The target was the DNA-binding transcriptional regulator YiaG from Rhizobiaceae: MTHEPTHSETIRTAMATLGLNQPRFADELGVDQGTVSKWINGKANPSGPVLKLIDRLLADHESQAMAEASE

The starting binder was an antibody Fv with these heavy and light chains: VH: QVQLVQSGAEVKKPGSSVKVSCKASGGTFRFPPVSWVRQAPGQGLEYLGEVKPYFGHANYNKKFKGRVTITADKSTSTAYMELSSLRSEDTAVYYCARFYNSVRDGGTALDYWGQGTMVTVSS VL: DVVMTQSPLSLPVTLGQPASISCRSSQSLLYFDGYTDLNWFQQRPGQSPRRLIYKASNRASGVPDRFSGSGSGTDFTLKISRVEAEDVGVYYCMQDVHSPSTFGQGTKLEIK

This is the structural model for those sequences.
Amino acid sequence: MTHEPTHSETIRTAMATLGLNQPRFADELGVDQGTVSKWINGKANPSGPVLKLIDRLLADHESQAMAEASE
Amino acid sequence: QVQLVQSGAEVKKPGSSVKVSCKASGGTFRFPPVSWVRQAPGQGLEYLGEVKPYFGHANYNKKFKGRVTITADKSTSTAYMELSSLRSEDTAVYYCARFYNSVRDGGTALDYWGQGTMVTVSS
Amino acid sequence: DVVMTQSPLSLPVTLGQPASISCRSSQSLLYFDGYTDLNWFQQRPGQSPRRLIYKASNRASGVPDRFSGSGSGTDFTLKISRVEAEDVGVYYCMQDVHSPSTFGQGTKLEIK
């Protein structure tokens, strides 16, 4: 009963986790807002390197969130 | 309990610069951006710009281009706004803010504002 | 930069009556996927602003359901179905679609 997230779900989850709207998420990734919009609407898929960058941002966010909770 | 604590009030002469600090705590600093908004006495809100702390990228309102610099120091979880070539019309309360802008349906938009820093520019 | 124009700039209203505030943008805020990040903020006297509405029509957490937002493209409206005394303050629209974000001039809501 596993649910594999679509690329759209992955992008939406990352944006929510990082607290970024479309233009700001695009800016952080070095892409234009239209590209993020296409990912969200299933009209394009993020590249492997982009997905790795997203994973890195999420990992760094998680590490900082854990450090803040420990204080 | 995200908090944004700003540096104290400043009195400046025309032509000088001011640098206001904004210390973030109670949440992560690298995301989301730290935004700067000012409000002159009896006037409306004016967006100055923002910094995204992770890579240090900043965006500015064109009205202030060349006079404003917004930066972030990840090691101290502190953002800065520096405004140069001050004029009397720059007298205002300067706020830092963080806006959590989720795209999820049913997600919560959350705002956190600093207490404001009064900057007075007078001869 | 995108110019946001509010009307009216001053809005006296009788307690219990509806209020409506208009916001127009100099550029479309409708992105090609329907994305529109238009916000409404309330600033009560002596307080920092707080967000009421995000993405044109979604109420922020803790905002009473008498507040509603609508609109698309360049024309947006904030409505208060029944004005209460605590609603006194200045209301701002803000677009967050085009960098940099920009505010409208504000609409001062007063009880007459």

The site centred on target Leu18 to Glu28, where a short loop led into a helix bearing Pro23, Arg24 and the acidic pair Asp27 and Glu28. The heavy chain also reached the target helix carrying Leu57, Asp60 and His61, while the light chain extended toward target Gln33, Ser37 and Asn41.

All structures and binding effects described here were predicted by computation, not measured. Antibody residues are labelled heavy or light and numbered sequentially along each chain. Each step was compared with the parent sequence, the best design up to that point.

## Step 1: Heavy 29 and 52, light 33

Heavy Phe29→Ser, heavy Lys52→Leu and light Asp33→Asn together ranked worse than the starting sequence. In the parent, heavy Lys52 formed a salt bridge with target Asp27, light Asp33 hydrogen-bonded to target Ser37 and Asn41, and heavy Phe29 made a backbone hydrogen bond with target Gln64. The variant could not be placed reliably on the target, so the fate of these contacts was unknown. The parent was kept.

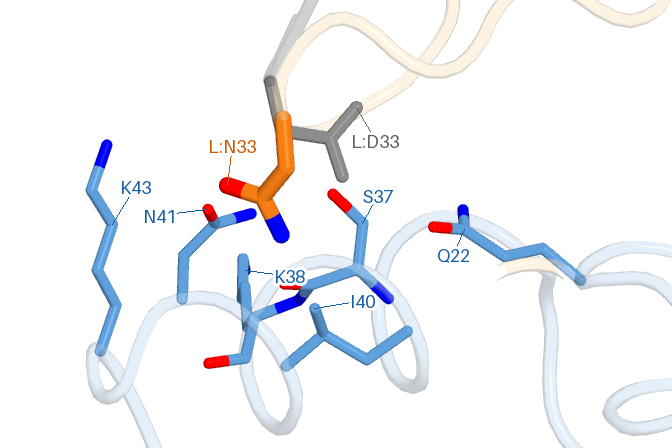
Light Asp33→Asn is overlaid on the parent's pose, with the old side chain gray, the new one orange, and target residues including Ser37 and Asn41 blue. Only one of the repeated predictions is pictured each time, with dashes for its possible hydrogen bonds; some don't hold up in repeat predictions, and the text doesn't count them.

## Step 2: Light 99

Light Ser99→Ile outperformed the parent in silico by a wide margin. The serine had made no lasting contact, whereas isoleucine lay against target Pro23, Arg24 and Asp27. A branched hydrocarbon can cover a proline ring and the carbon stems of charged residues, which probably explained the gain. The substitution was carried forward.

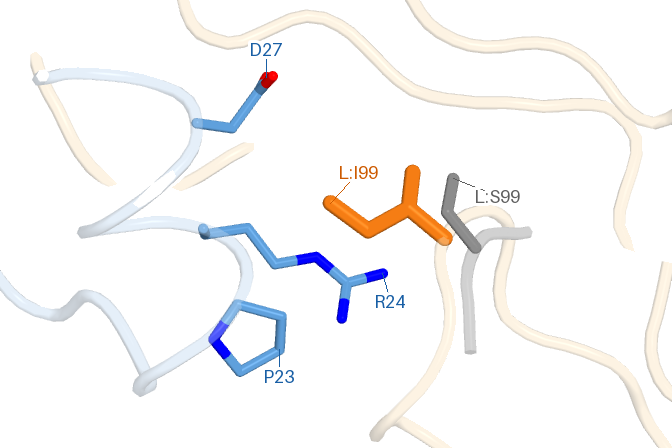
Light Ser99→Ile is shown with target Pro23, Arg24 and Asp27.

## Step 3: Heavy 54, light 31 and 99

The combination of heavy Tyr54→Phe, light Tyr31→Asp and light Ile99→Ala ranked far worse and was dropped. Heavy Phe54 still rested on target Leu57 and Asp60 but lacked the hydroxyl to bond with the latter. Light Asp31 lost the tyrosine's hold on target Gln33, and light Ala99 lost the isoleucine's packing. Any of these losses could have contributed.

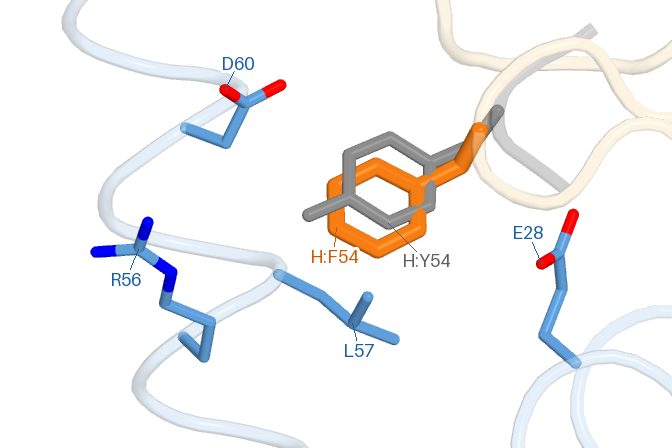
Heavy Tyr54→Phe is shown with target Glu28, Arg56, Leu57 and Asp60.

## Step 4: Light 35

Light Tyr35→Asp was expected to help, and it entered the parent sequence. The tyrosine had covered target Gln22 and Pro23, while aspartate only grazed Gln22. However, light Tyr31 now reached target Pro23, giving up its hydrogen bond to target Gln33, and light Phe32 and Asp33 gained backbone hydrogen bonds with target Ser37. Removing the ring may have let the rest of this loop settle more favorably.

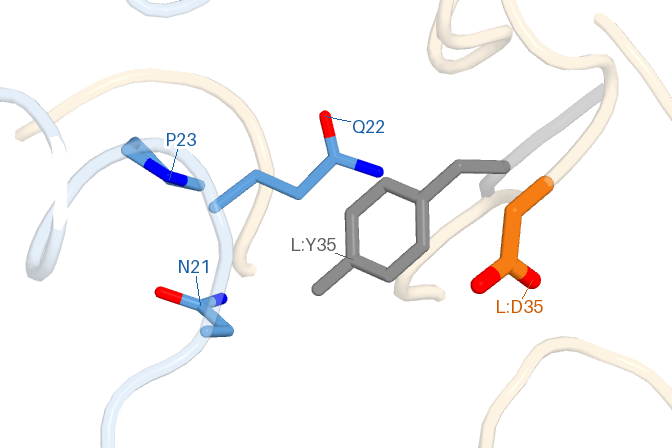
Light Tyr35→Asp is shown with target Asn21, Gln22 and Pro23.

## Step 5: Light 32

Light Phe32→Tyr left the ranking essentially unchanged. Both residues lay against target Ser37, Lys38, Asn41 and Lys43 and kept the backbone hydrogen bond with Ser37. The added hydroxyl found no partner on the target, and phenylalanine stayed.

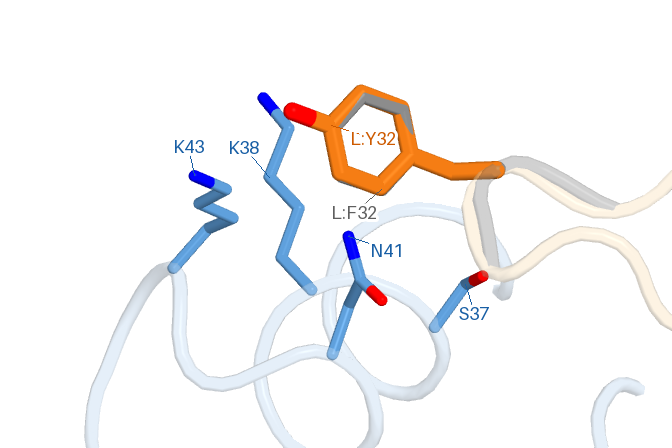
Light Phe32→Tyr is shown with target Ser37, Lys38, Asn41 and Lys43.

## Step 6: Heavy 52, light 31 and 37

A variant with heavy Lys52→Leu, light Tyr31→Asp and light Asp37→Tyr underperformed in silico. Heavy Leu52 preserved the packing against target Arg24, Asp27 and Glu28 but could not form the salt bridge. Light Asp31 lost contact with target Gln22, Pro23 and Gln33, and light Tyr37 replaced a hydrogen bond to target Asn21 with packing against Asn21 and Pro23. The cost could not be assigned to one substitution, and none was kept.

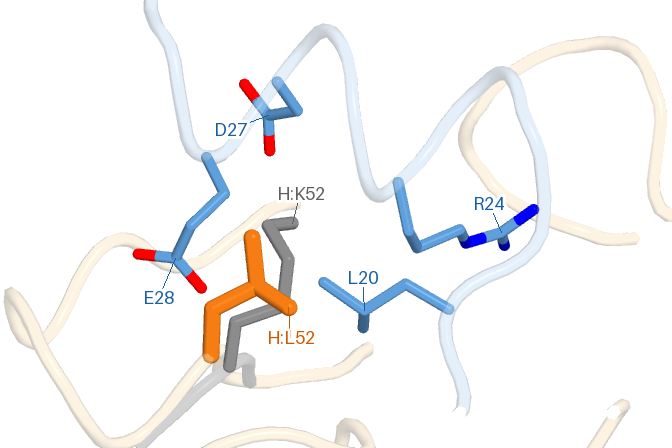
Heavy Lys52→Leu is shown with target Leu20, Arg24, Asp27 and Glu28.

## Step 7: Heavy 31

Heavy Phe31→Val was expected to hurt. The aromatic ring had spanned target Leu18, Leu57 and His61, whereas valine reached only target Leu18 and Leu20. Although still hydrophobic, it was probably too short to bridge the two helices. Phenylalanine was retained.

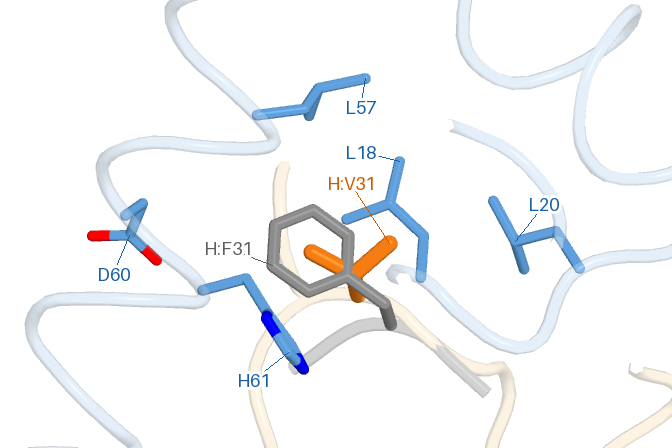
Heavy Phe31→Val is shown with target Leu18, Leu20, Leu57, Asp60 and His61.

## Step 8: Heavy 52 and 108, light 37

With heavy Lys52→Leu, heavy Thr108→Ser and light Asp37→Tyr, the design ranked far worse and was discarded. The salt bridge to target Asp27 and the hydrogen bond to target Asn21 were again lost, and heavy Leu52 now touched only target Asp27. Neither residue at heavy 108 engaged the target steadily. Losing the polar pairings plausibly mattered, but the contacts did not clearly explain why the penalty exceeded that of step 6.

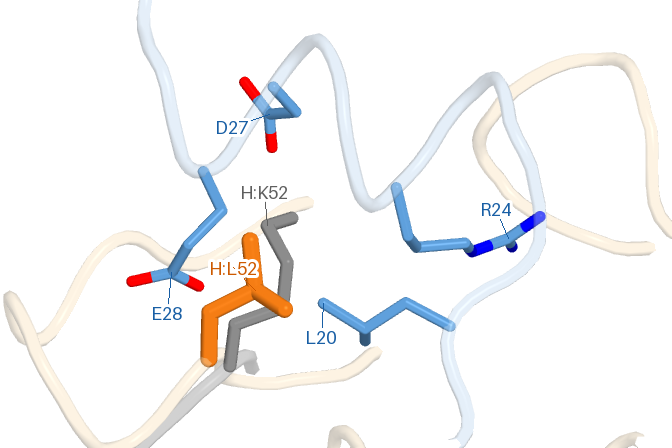
Heavy Lys52→Leu is shown in this variant beside target Leu20, Arg24, Asp27 and Glu28.

## Step 9: Heavy 52 and 102, light 96

Heavy Lys52→His, heavy Ser102→Ile and light Asp96→Thr jointly outperformed the parent in silico. Histidine kept the lysine's packing and replaced its salt bridge with hydrogen bonds to target Asp27 and Glu28. Heavy Ile102 brushed target Ala16 and Gly19, where serine had made no stable contact. Light Thr96 gave up a salt bridge to target Arg24 but kept the backbone hydrogen bonds with target Asn21 and Arg24.

Nearby, heavy Phe31 gained contact with target Glu28, heavy Pro33 with target Arg24, and heavy Tyr54 with target Arg56. A closer overall fit may have outweighed the lost charge pairs, though no single substitution could be credited. All three were carried forward.

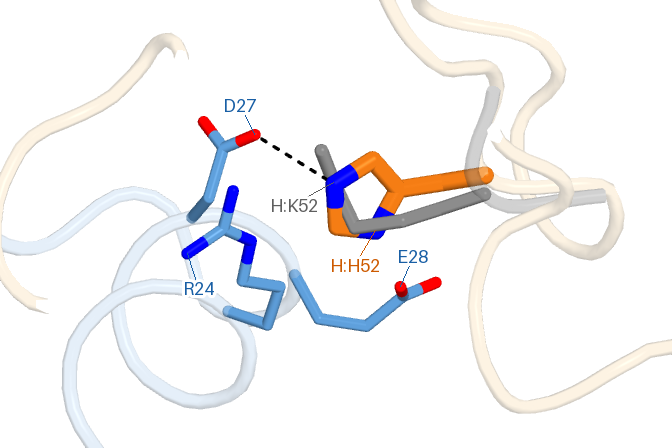
Heavy Lys52→His is shown with target Arg24, Asp27 and Glu28.

## Step 10: Heavy 54

Heavy Tyr54→Arg ranked about level with the parent. Tyrosine had hydrogen-bonded to target Arg56 and Asp60. Arginine stayed against target Leu57 but turned to target Glu28, forming a salt bridge and a hydrogen bond to its backbone, while heavy His52 lost contact with target Asp27. The gains and losses apparently balanced, and tyrosine remained.

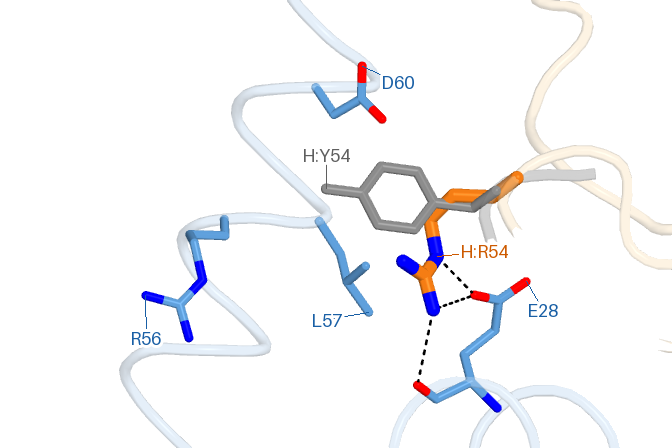
Heavy Tyr54→Arg is shown with target Glu28, Arg56, Leu57 and Asp60.

## Step 11: Heavy 52

Heavy His52→Ser was expected to make little difference, so histidine stayed. Serine lost the ring's packing and its hydrogen bond to target Asp27 but still bonded to target Glu28. This suggested that a polar partner for the acidic pair mattered more than bulk or positive charge. Lysine, histidine and serine could each provide one, while leucine could not.

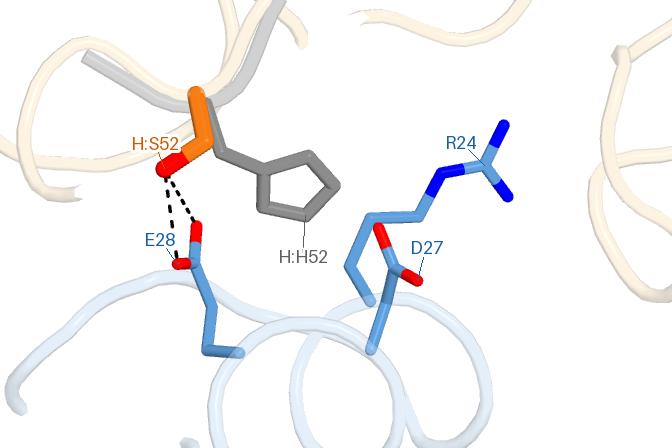
Heavy His52→Ser is shown with target Arg24, Asp27 and Glu28.

## Step 12: Heavy 104

Heavy Arg104→Leu roughly matched the parent in silico and was not adopted. Arginine had only skimmed target Thr13 and Ala16, and leucine settled against Ala16. Such a small nonpolar contact seemed to offer little advantage.

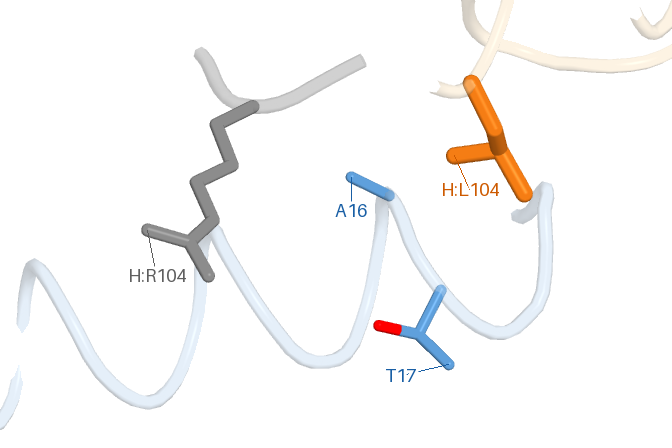
Heavy Arg104→Leu is shown near target Ala16 and Thr17, with the parent overlaid on the variant's pose.

## Step 13: Light 99

The ranking hardly moved with light Ile99→Val. The shorter side chain no longer reached target Arg24 or Asp27 but still covered target Pro23. Since neither serine nor alanine had held that contact, covering the proline was probably the main benefit of this position. The parent kept isoleucine.

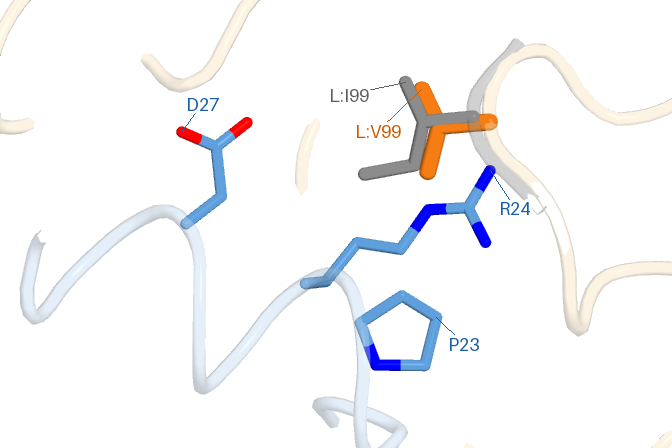
Light Ile99→Val is shown with target Pro23, Arg24 and Asp27.

## Step 14: Heavy 32

Heavy Pro32→Ser ranked worse and was set aside. Proline had made only glancing contact with target Leu18, Gly19 and Leu20, as serine did with the first two, so direct contacts explained little. Further along the loop, however, heavy Thr28 lost its packing against target His61, Gln64 and Ala65. Proline restricts the backbone and may have held this loop in a favorable shape.

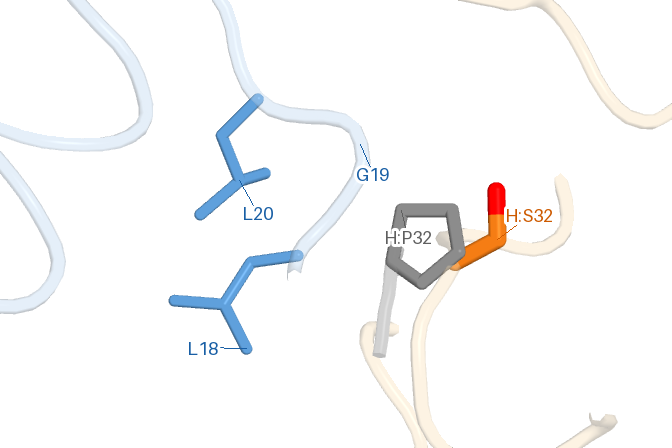
Heavy Pro32→Ser is shown with target Leu18, Gly19 and Leu20.

## Step 15: Heavy 101

Heavy Asn101→Arg was expected to hurt severely. The asparagine's backbone had hydrogen-bonded to the backbone of target Gly19. Arginine lost that bond and lay against target Asn21 and Arg24, bringing like charges together. Repulsion and the broken backbone pairing were the likely causes, and asparagine was kept.

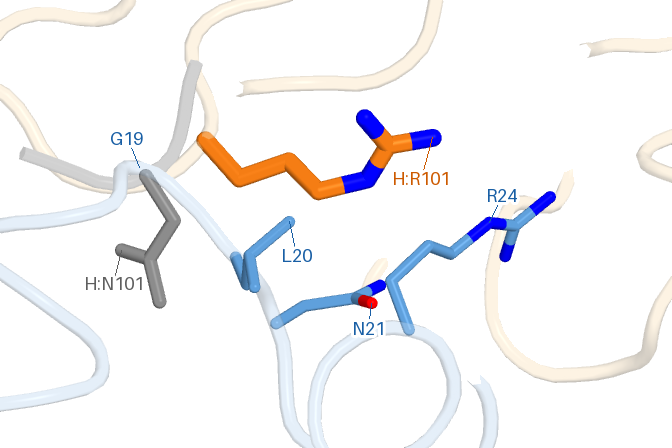
Heavy Asn101→Arg is shown with target Gly19, Leu20, Asn21 and Arg24.

## Step 16: Light 31

On its own, light Tyr31→Asp underperformed in silico and was not carried forward. Tyrosine had rested on target Gln22, Pro23 and Gln33, whereas aspartate scarcely reached Gln33. Light Phe32 and Asp33 also lost their packing against target Asn41. The ring therefore appeared both to cover the target surface and to position its neighbors, and its loss may have contributed in steps 3 and 6.

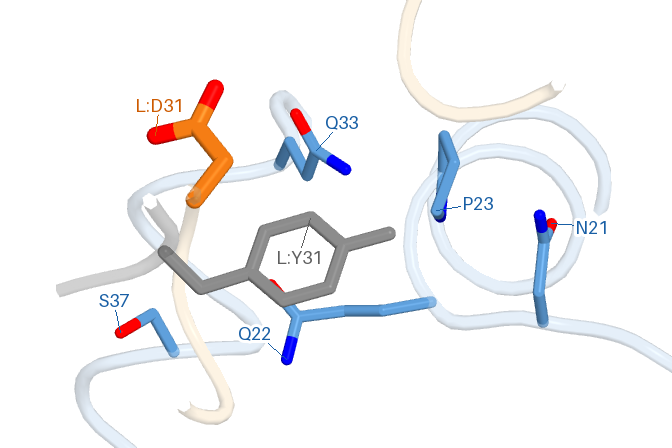
Light Tyr31→Asp is shown with target Asn21, Gln22, Pro23, Gln33 and Ser37.

## The resulting design

The best design came from step 9 and ranked far better than the start. It carried heavy Lys52→His and Ser102→Ile, together with light Tyr35→Asp, Asp96→Thr and Ser99→Ile.

Its sequence was: VH: QVQLVQSGAEVKKPGSSVKVSCKASGGTFRFPPVSWVRQAPGQGLEYLGEVHPYFGHANYNKKFKGRVTITADKSTSTAYMELSSLRSEDTAVYYCARFYNIVRDGGTALDYWGQGTMVTVSS VL: DVVMTQSPLSLPVTLGQPASISCRSSQSLLYFDGDTDLNWFQQRPGQSPRRLIYKASNRASGVPDRFSGSGSGTDFTLKISRVEAEDVGVYYCMQTVHIPSTFGQGTKLEIK

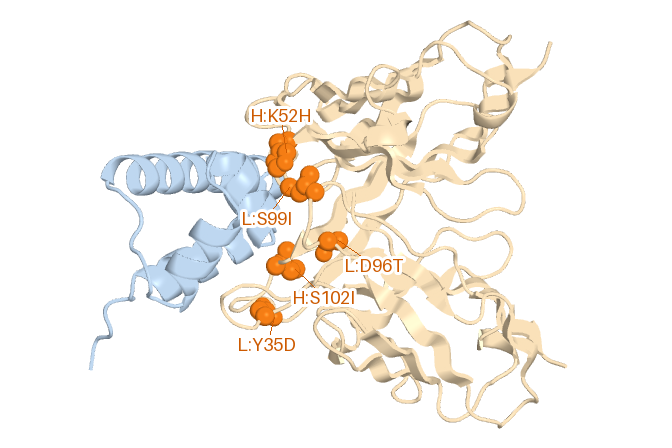
The final complex is shown with the target pale blue, the binder pale orange, and the side chains that differ from the start as orange spheres.

Against YiaG, the predictions favored nonpolar cover in two places. Target Pro23 was best served by isoleucine or valine at light 99 and tyrosine at light 31, while the patch formed by target Leu18, Leu57 and His61 preferred phenylalanine to valine at heavy 31. Bulk was not favored everywhere, since aspartate outranked tyrosine at light 35. That preference, like the one for proline at heavy 32, probably reflected loop shape.

At the polar centre of the site, the predictions favored asparagine at heavy 101, paired through its backbone with target Gly19. They also leaned toward a hydrogen-bond donor at heavy 52 for target Asp27 and Glu28, and aspartate at light 37 for target Asn21, although leucine and tyrosine at those respective positions were tested only in combinations. Light 32 tolerated tyrosine, heavy 54 arginine and heavy 104 leucine. The changes to avoid were shrinking the aromatic residue at position 31 of either chain, leaving light 99 too small to reach target Pro23, replacing heavy Pro32 with serine, and placing a long, positive side chain at heavy 101 beside target Arg24.